Mutating a minibinder against a bacterial HIT domain-containing protein

The starting design is a 63-residue minibinder: SRFDWDNVVAFMGQMHVREAKRQGLSEKVGFERAAAHFKQLFSAGEPGFDADAAVREERRKYR

Its target is a bacterial HIT domain-containing protein, possibly one domain of it: MSTCPFCHPQLDPSQTIVAENETCYFLMHDREQDVLVGSGVIVPKRHRATTFDLTPSEWRDTYELLHEAKSFLEKMYSPDGYTLGWNVGTASNQTVPHAHLHVIPRYADGPHAGKGLRHWLKRPE

Predicted complex (target, then binder):
């Protein structure tokens, strides 16, 4: 019995495996598209709790798959930029204990265009 | 080490259909917008993937 959404993504009908390589998946989830159009994650196929647990080959595969994801997203969504990030640990609100790199295309006409990670993390509230 | 293009066709079709419905348009209009993107995406072809067949099969889900 597994509650991890990234260990067996083929079993979740709302989760789409868009691309993969030897050790990683690029996933896109139906519900994320309502707010973050084109967003997805790159995850190791093996259950690694945090980004710091990734092996060197998993890091290499993350790098390679990110480039393929970028090419795909450019063709399908024509984004104006990207926010890329890892939330590691509870203080960063890592709610799924399986390492995942967020790949979030950004758009010049989006509601928060021009506001990056430091803007949101530096807010008083 | 490659894209799962059947998954991509299904996912992109579904997402375009959802957006068209939000705009008050039909599912068919939504899917045909996705189909235009597939034509561009697969214009150079993908080895081992019959894009025309995949799009034809996915189109059957929408009126």
């Amino acid at each position: 019995m597994s509650t991890c959404p990234f260990c067996h993504p083929q079993l979740d009908p709302s989760q789409t495996i868009v691309a993969e390589n030897e050790t990683c998946y690029f996933l896109m989830h139906d519900r994320e598209q309502d707010v973050l159009v084109g967003s997805g994650v790159i995850v190791p196929k093996r259950h690694r709790a945090t980004t710091f647990d990734l092996t060197p080959s998993e890091w290499r595969d993350t790098y390679e798959l990110l480039h393929e994801a970028k090419s795909f997203l450019e063709k399908m969504y024509s984004p104006d930029g990207y926010t890329l990030g890892w939330n590691v640990g509870t203080a960063s609100n890592q709610t799924v204990p399986h390492a995942h790199l967020h790949v979030i295309p950004r758009y010049a006409d989006g509601p928060h265009a021009g506001k990056g990670l430091r803007h949101w993390l530096k807010r008083p509230e | 080490s490659r894209f799962d293009w059947d998954n991509v066709v299904a996912f992109m079709g579904q997402m375009h259909v959802r957006e068209a419905k939000r705009q008050g348009l039909s599912e068919k209009v939504g899917f045909e917008r996705a189909a235009a993107h597939f034509k561009q995406l697969f214009s150079a072809g993908e080895p081992g993937f019959d894009a025309d067949a995949a799009v034809r099969e996915e189109r059957r889900k929408y009126r």

The binder's opening loop runs along a target strand, with backbone hydrogen bonds to target Val18 and Glu20. Its first helix stretches from target Phe72 and Met76 to the acidic target residues Asp30 and Asp34, while its second helix rests against target Lys75 and Met76.

All structures and binding effects here are a prediction model's estimates, presumably sensible but never measured. Each design mutates the baseline, the best design so far, which is initially the starting sequence. Residues belong to the binder unless marked as the target's.

1. Problem: Ser1 lies at the fringe of target Glu20, Asn21 and Glu68. Arg18 hydrogen-bonds to the backbone of target Asp30 and forms a salt bridge with target Asp34. What follows from Ser1 to His with Arg18 to Tyr? Solution: Predicted affinity falls sharply. The binder cannot be placed reliably, so its new contacts are unknown. Removing a positive charge beside acidic residues is a plausible cause, though either mutation could be responsible.

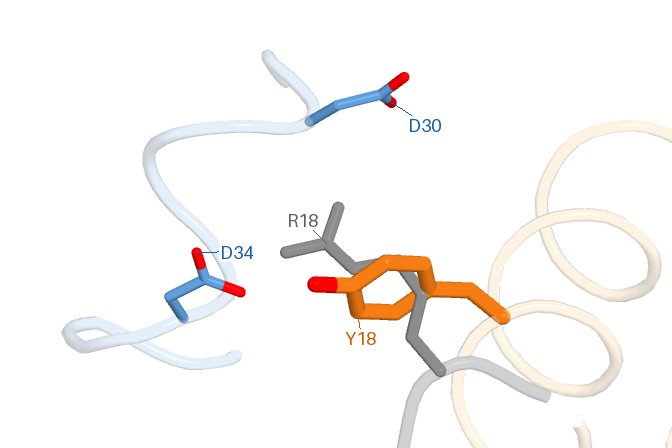
Arg18 to Tyr near target Asp30 and Asp34, with the old side chain gray, the new one orange and target residues blue. The close-ups each come from a single predicted structure, whose polar contacts are dashed; the text counts only contacts that most of the models share.

2. Problem: Arg2 and Asp4 pair their backbones with target Glu20 and Val18, respectively. How does a design with Arg2 to Asn and Asp4 to Asn fare? Solution: It outperforms the start in silico and becomes the baseline. The backbone pairing survives. Asn2 also nestles against target Glu20, Asn21 and Glu68, hydrogen-bonding to the last, and Asn4 bonds to the backbone of target Ile17. Short amides probably help fasten the loop to the strand, but their contributions cannot be separated.

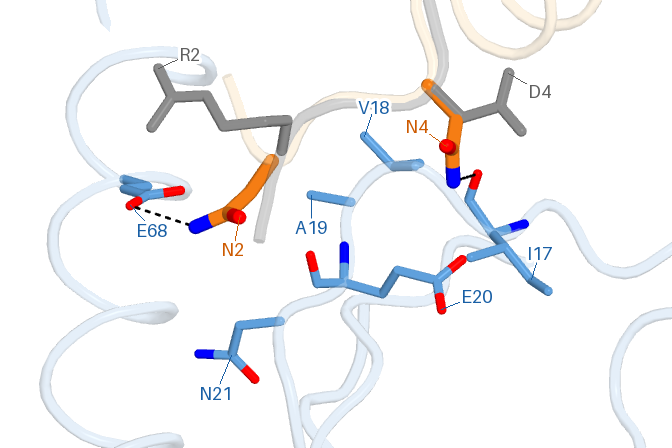
Arg2 to Asn and Asp4 to Asn beside target Ile17, Val18, Glu20 and Glu68.

3. Problem: Phe3 lies against target Val18, Ala19, Glu68 and Phe72, and Asn4 bonds to target Ile17 and Val18. What do Phe3 to Trp and Asn4 to Ile do? Solution: They are predicted to diminish binding greatly, and no trustworthy pose emerges. Tryptophan may be too bulky here, and isoleucine's side chain cannot hydrogen-bond.

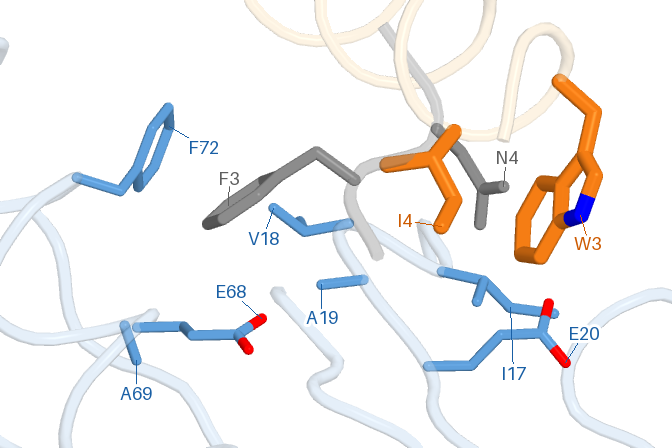
Phe3 to Trp and Asn4 to Ile, overlaid on the baseline's pose near target Ile17, Val18 and Phe72.

4. Problem: Asn7 hydrogen-bonds to the backbone of target Ile17, while Phe11 contacts target Thr16, Met28, Asp30 and Gln33. What happens with Asn7 to Thr and Phe11 to His? Solution: The modelled interface deteriorates badly. Thr7 only grazes the strand. His11 hydrogen-bonds to target Thr16 and Asp30 but leaves target Met28 and Gln33. The new polar contacts apparently cannot repay the lost backbone bond and ring packing.

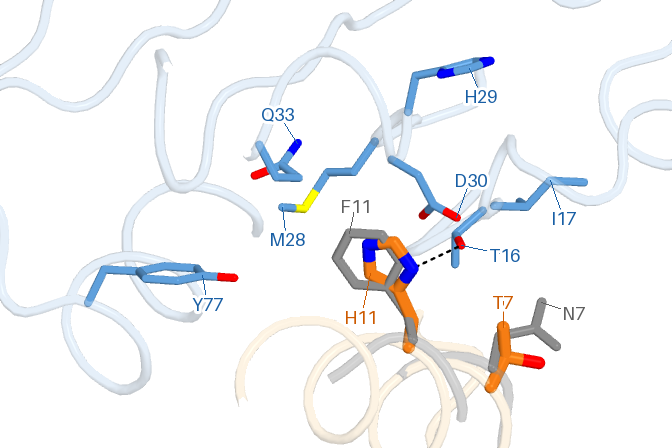
Asn7 to Thr and Phe11 to His near target Thr16, Ile17, Met28 and Asp30.

5. Problem: What is the effect of Asn7 to Glu alone, replacing the amide that bonds to target Ile17? Solution: Predicted affinity falls. Glu7 loses that bond and merely brushes target Thr16. Asparagine's length and ability to donate a hydrogen bond probably suit this stretch of backbone.

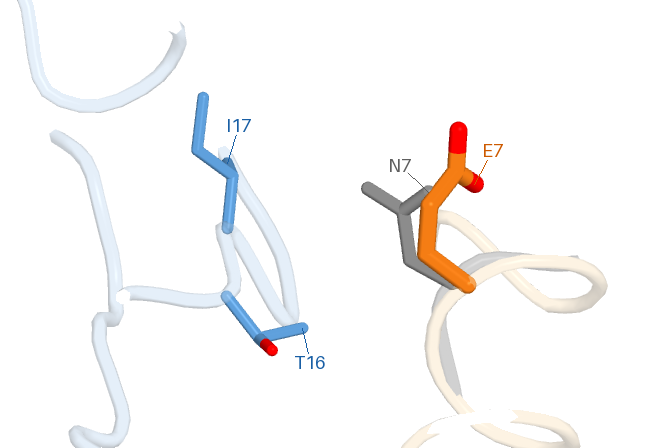
Asn7 to Glu beside target Thr16 and Ile17.

6. Problem: Gln14, in the first helix, hydrogen-bonds to target Asp30. What does Gln14 to Arg do? Solution: It is predicted to boost binding greatly, and this design becomes the baseline. Arg14 forms a salt bridge with target Asp30 and a hydrogen bond with target Thr16. Its reach and complementary charge likely explain the gain, which comes even though Met12 loses contact with target Tyr77.

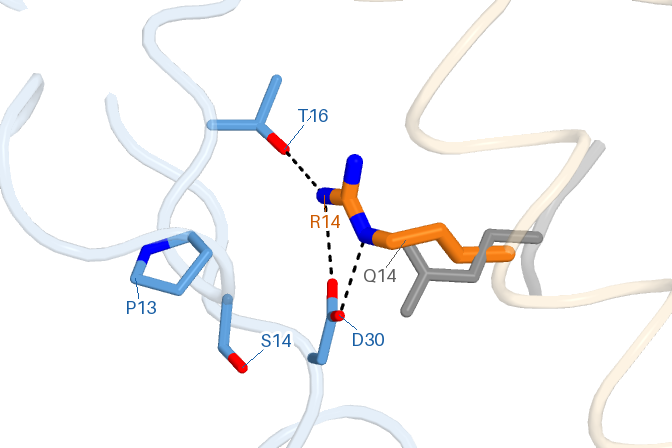
Gln14 to Arg near target Thr16 and Asp30.

7. Problem: Asn7 bonds to target Ile17, and Val8 touches target Phe72. How do Asn7 to Ile and Val8 to Leu fare together? Solution: The design underperforms severely in silico. Leu8 reaches target Val18 as well as Phe72, but Ile7 hardly meets the strand, and Asn2 loses its backbone bond to target Glu20. The missing amide, the extra bulk or both may unsettle the loop.

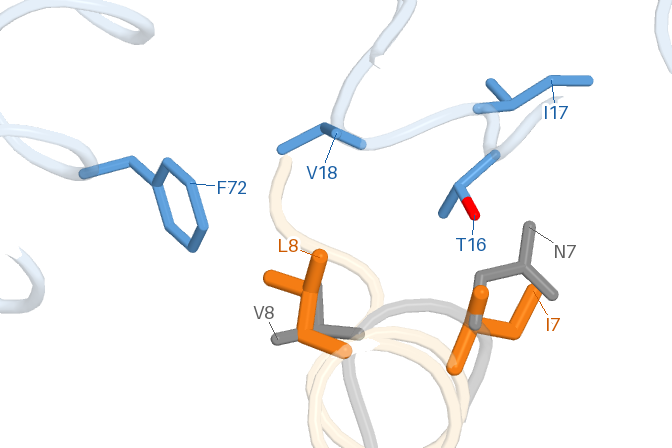
Asn7 to Ile and Val8 to Leu beside target Ile17, Val18 and Phe72.

8. Problem: Met12 leans on target Met76. What follows from Met12 to Lys? Solution: The modelled interface deteriorates. Lys12 still touches target Met76, but His37 no longer packs there. A charged group is probably a poor match for this nonpolar patch.

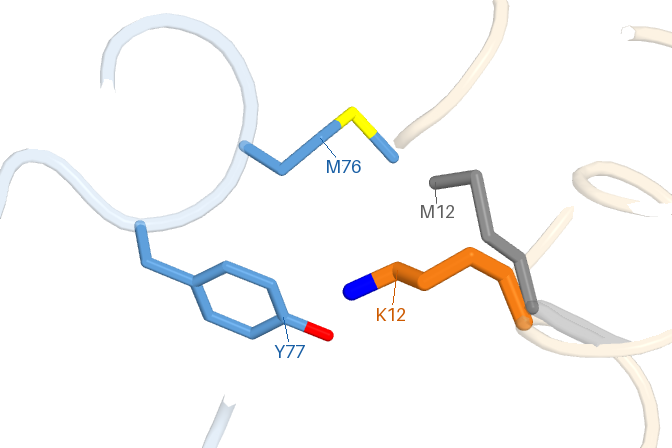
Met12 to Lys near target Met76 and Tyr77.

9. Problem: Val9, in the first helix, makes no consistent contact with the target. What does Val9 to Ala do? Solution: Predicted affinity drops. Ala9 has no regular partner on the target either, so the contacts do not explain this result.

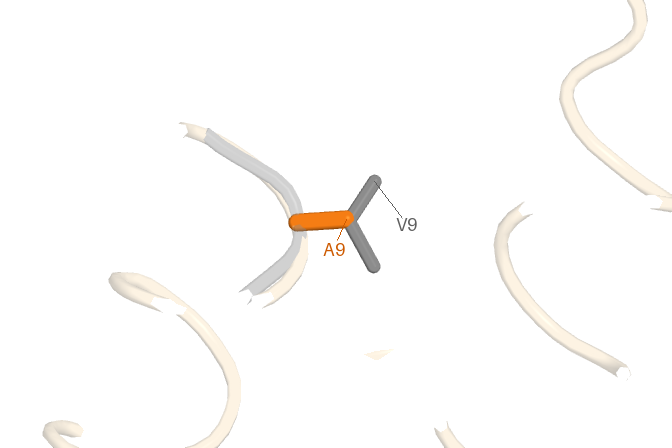
Val9 to Ala, with no target residue near enough to draw.

10. Problem: Val8 sits against target Phe72. What happens with Val8 to Ala? Solution: The modelled interface deteriorates markedly. Ala8 still meets target Phe72, but Trp5 loses that contact, and Asn4 loses hydrogen bonds to target Ile17 and Glu20. Valine's bulk may hold its neighbours in position.

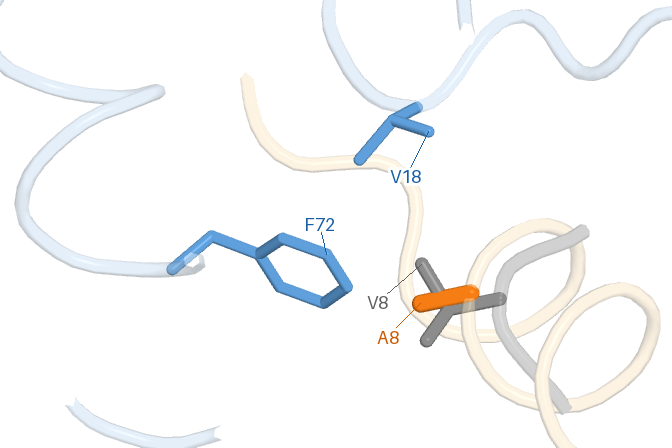
Val8 to Ala beside target Val18 and Phe72.

11. Problem: Arg14 engages target Thr16 and Asp30, while Arg18 engages target Asp30 and Asp34. What comes of Arg14 to Leu with Arg18 to Lys? Solution: The pair is predicted to diminish binding. Leu14 makes no lasting contact, and Lys18 keeps only the salt bridge to target Asp34. Given design 6, losing Arg14 is the likelier cause, though neither mutation is tested alone.

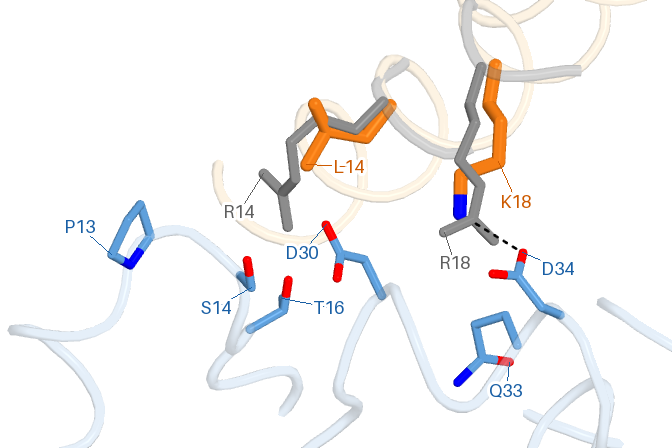
Arg14 to Leu and Arg18 to Lys near target Thr16, Asp30 and Asp34.

12. Problem: Met12 touches target Met76, and Arg14 bonds to target Thr16 and Asp30. How does Met12 to Val with Arg14 to Asn compare? Solution: It underperforms the baseline in silico. Val12 still touches target Met76, though the second helix's contacts shift. Asn14 offers target Asp30 a hydrogen bond in place of the salt bridge. Lost charge and altered packing may both contribute.

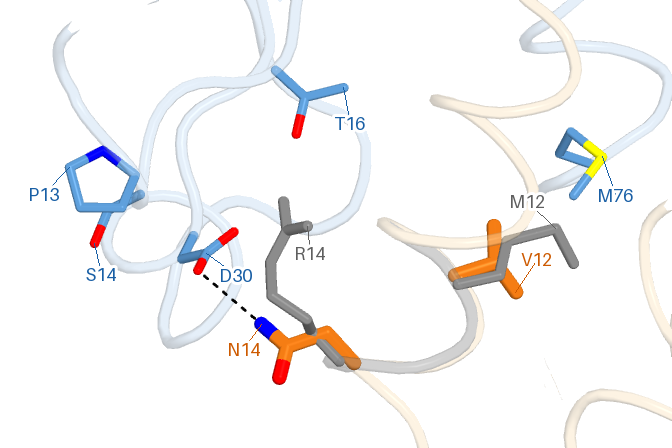
Met12 to Val and Arg14 to Asn near target Thr16, Asp30 and Met76.

13. Problem: Phe3 sits among target Val18, Ala19, Glu68 and Phe72, and Met15 covers target Asp30 and Gln33. What do Phe3 to His and Met15 to His do? Solution: Predicted affinity falls steeply. His3 bonds to the backbone of target Glu68 but leaves the strand, and His15 scarcely reaches target Gln33. The binder's Glu19 also comes close to the like-charged target Asp34. Thinner packing and repulsion are both plausible causes.

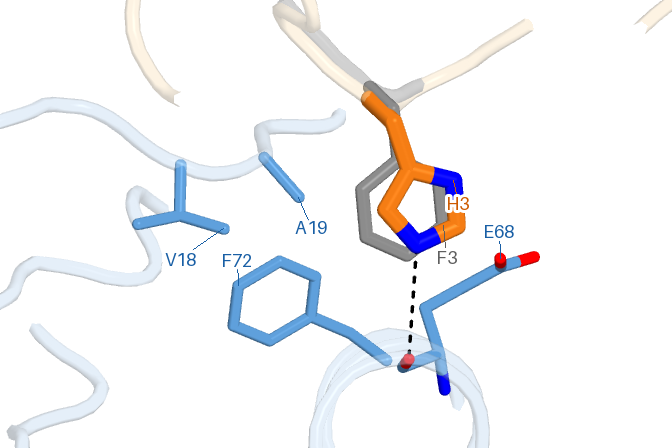
Phe3 to His among target Val18, Ala19, Glu68 and Phe72.

14. Problem: With Phe3 spanning the same strand and helix residues, what does Phe3 to Val do alone? Solution: Predicted affinity is about unchanged, and the baseline keeps Phe3. Val3 contacts only target Phe72, while Trp5, Leu41 and Phe42 gain contacts with target Lys75. These may compensate for the smaller side chain.

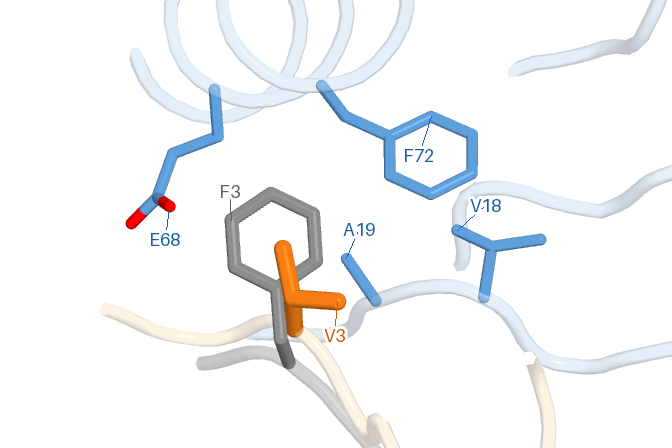
Phe3 to Val among target Val18, Ala19, Glu68 and Phe72.

15. Problem: Phe3 occupies that same site, and Asn4 bonds to target Ile17, Val18 and Glu20. What follows from Phe3 to Ile with Asn4 to Asp? Solution: The design roughly ties in silico, so the baseline stays. Ile3 touches only target Phe72, and Asp4 retains just the backbone bond to target Val18. New contacts elsewhere with target Lys75 and Met76 may offset the losses.

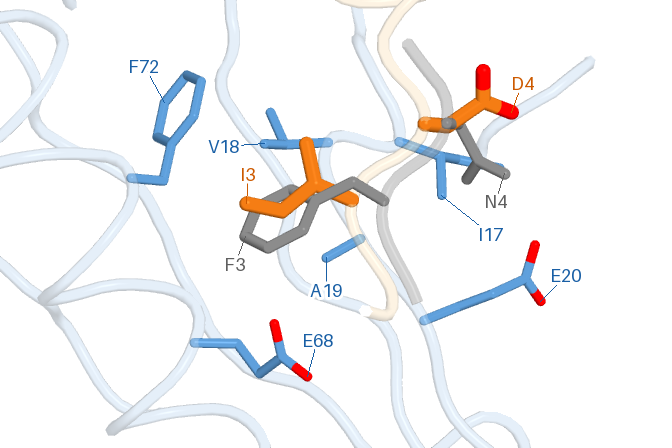
Phe3 to Ile and Asn4 to Asp near target Ile17, Val18, Glu20 and Phe72.

16. Problem: Asn4 bonds along the target strand, and Phe11 rests on target Thr16, Met28 and Gln33. What happens with Asn4 to Leu and Phe11 to Asn? Solution: The design underperforms by a wide margin in silico, and its placement is too uncertain to read contacts. Putting a nonpolar group at a hydrogen-bonding site and a small polar one at a packing site may mismatch both.

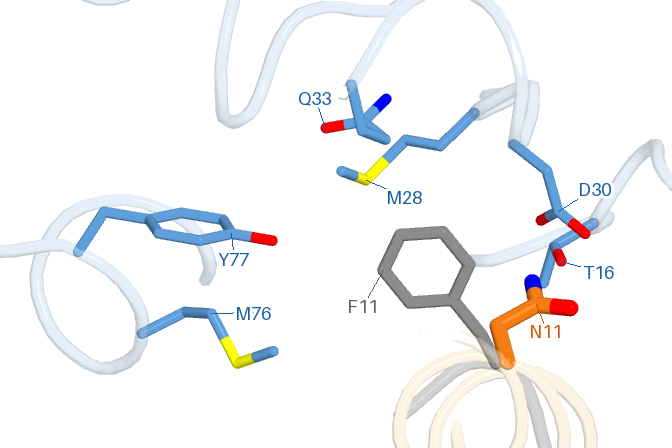
Phe11 to Asn, overlaid on the baseline's pose near target Thr16, Met28 and Gln33.

17. Problem: Arg18 engages target Asp30 and Asp34, while Leu41, in the second helix, meets target Lys75 and Met76. What do Arg18 to Lys and Leu41 to Val do? Solution: Predicted affinity rises, and both mutations enter the baseline. Lys18 keeps the salt bridge to target Asp34, although Arg22 loses its own. Val41 adds contact with target Phe72, and Phe11 now reaches target Met76. The shorter valine may let the binder settle closer, but neither mutation can be credited separately.

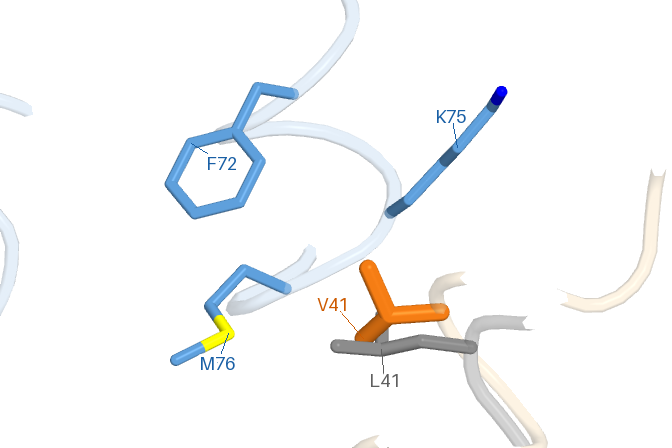
Leu41 to Val beside target Phe72, Lys75 and Met76.

18. Problem: Phe11 contacts target Thr16, Met28, Gln33 and Met76, while Gln40, in the second helix, has no regular target partner. How do Phe11 to Tyr and Gln40 to Asp fare? Solution: The modelled interface deteriorates. Tyr11 hydrogen-bonds to target Gln33 and Tyr77 but leaves target Met76, and Trp5 and Val41 lose target Phe72. Accommodating the hydroxyl may shift the binder, though Asp40, also without a partner, could weaken its helix.

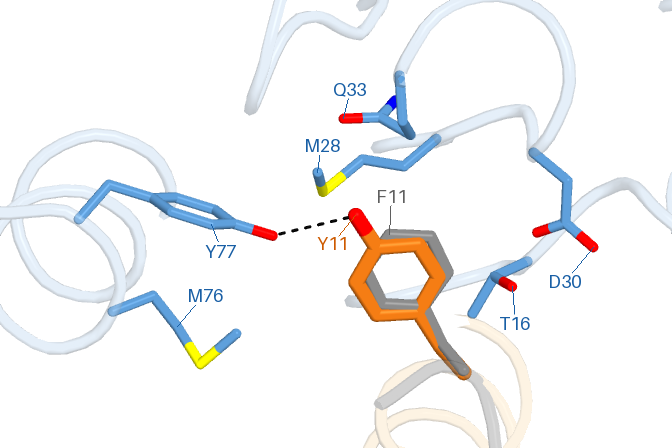
Phe11 to Tyr near target Met28, Gln33, Met76 and Tyr77.

The best overall is design 17, which far outperforms the start in silico and has a confidently predicted interface. It carries Arg2 to Asn, Asp4 to Asn, Gln14 to Arg, Arg18 to Lys and Leu41 to Val.

Its sequence is: SNFNWDNVVAFMGRMHVKEAKRQGLSEKVGFERAAAHFKQVFSAGEPGFDADAAVREERRKYR

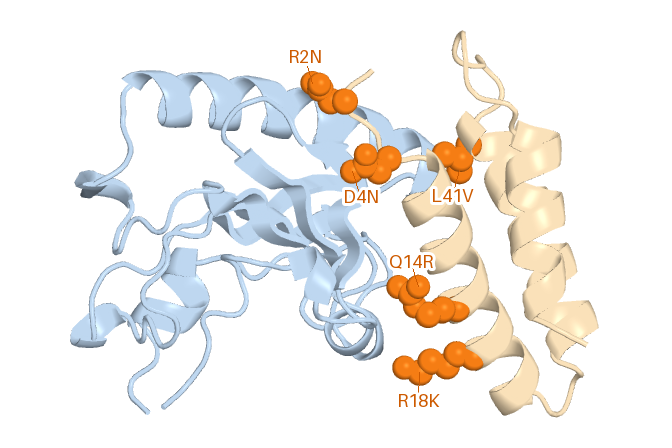
The final complex, with the target pale blue, the binder pale orange and side chains that differ from the start as orange spheres.

Along the target strand from Ile17 to Glu20, the predictions favor backbone pairing supported by short polar side chains: asparagine at binder positions 2, 4 and 7, with aspartate apparently tolerated at 4. Near target Asp30 and Asp34 they favor positive charge, most clearly arginine at position 14, with lysine or arginine at 18.

Elsewhere they favor nonpolar packing, with Val8, Met12 and Val41 around target Phe72 and Met76, and Phe11 and Met15 beside target Gln33. Position 3 accepts phenylalanine, valine or, in a paired mutation, isoleucine. Single mutations argue against glutamate at 7, alanine at 8 or 9, and lysine at 12. Paired mutations suggest, less certainly, avoiding tryptophan or histidine at 3, nonpolar side chains at 4, 7 or 14, and more polar replacements for Phe11.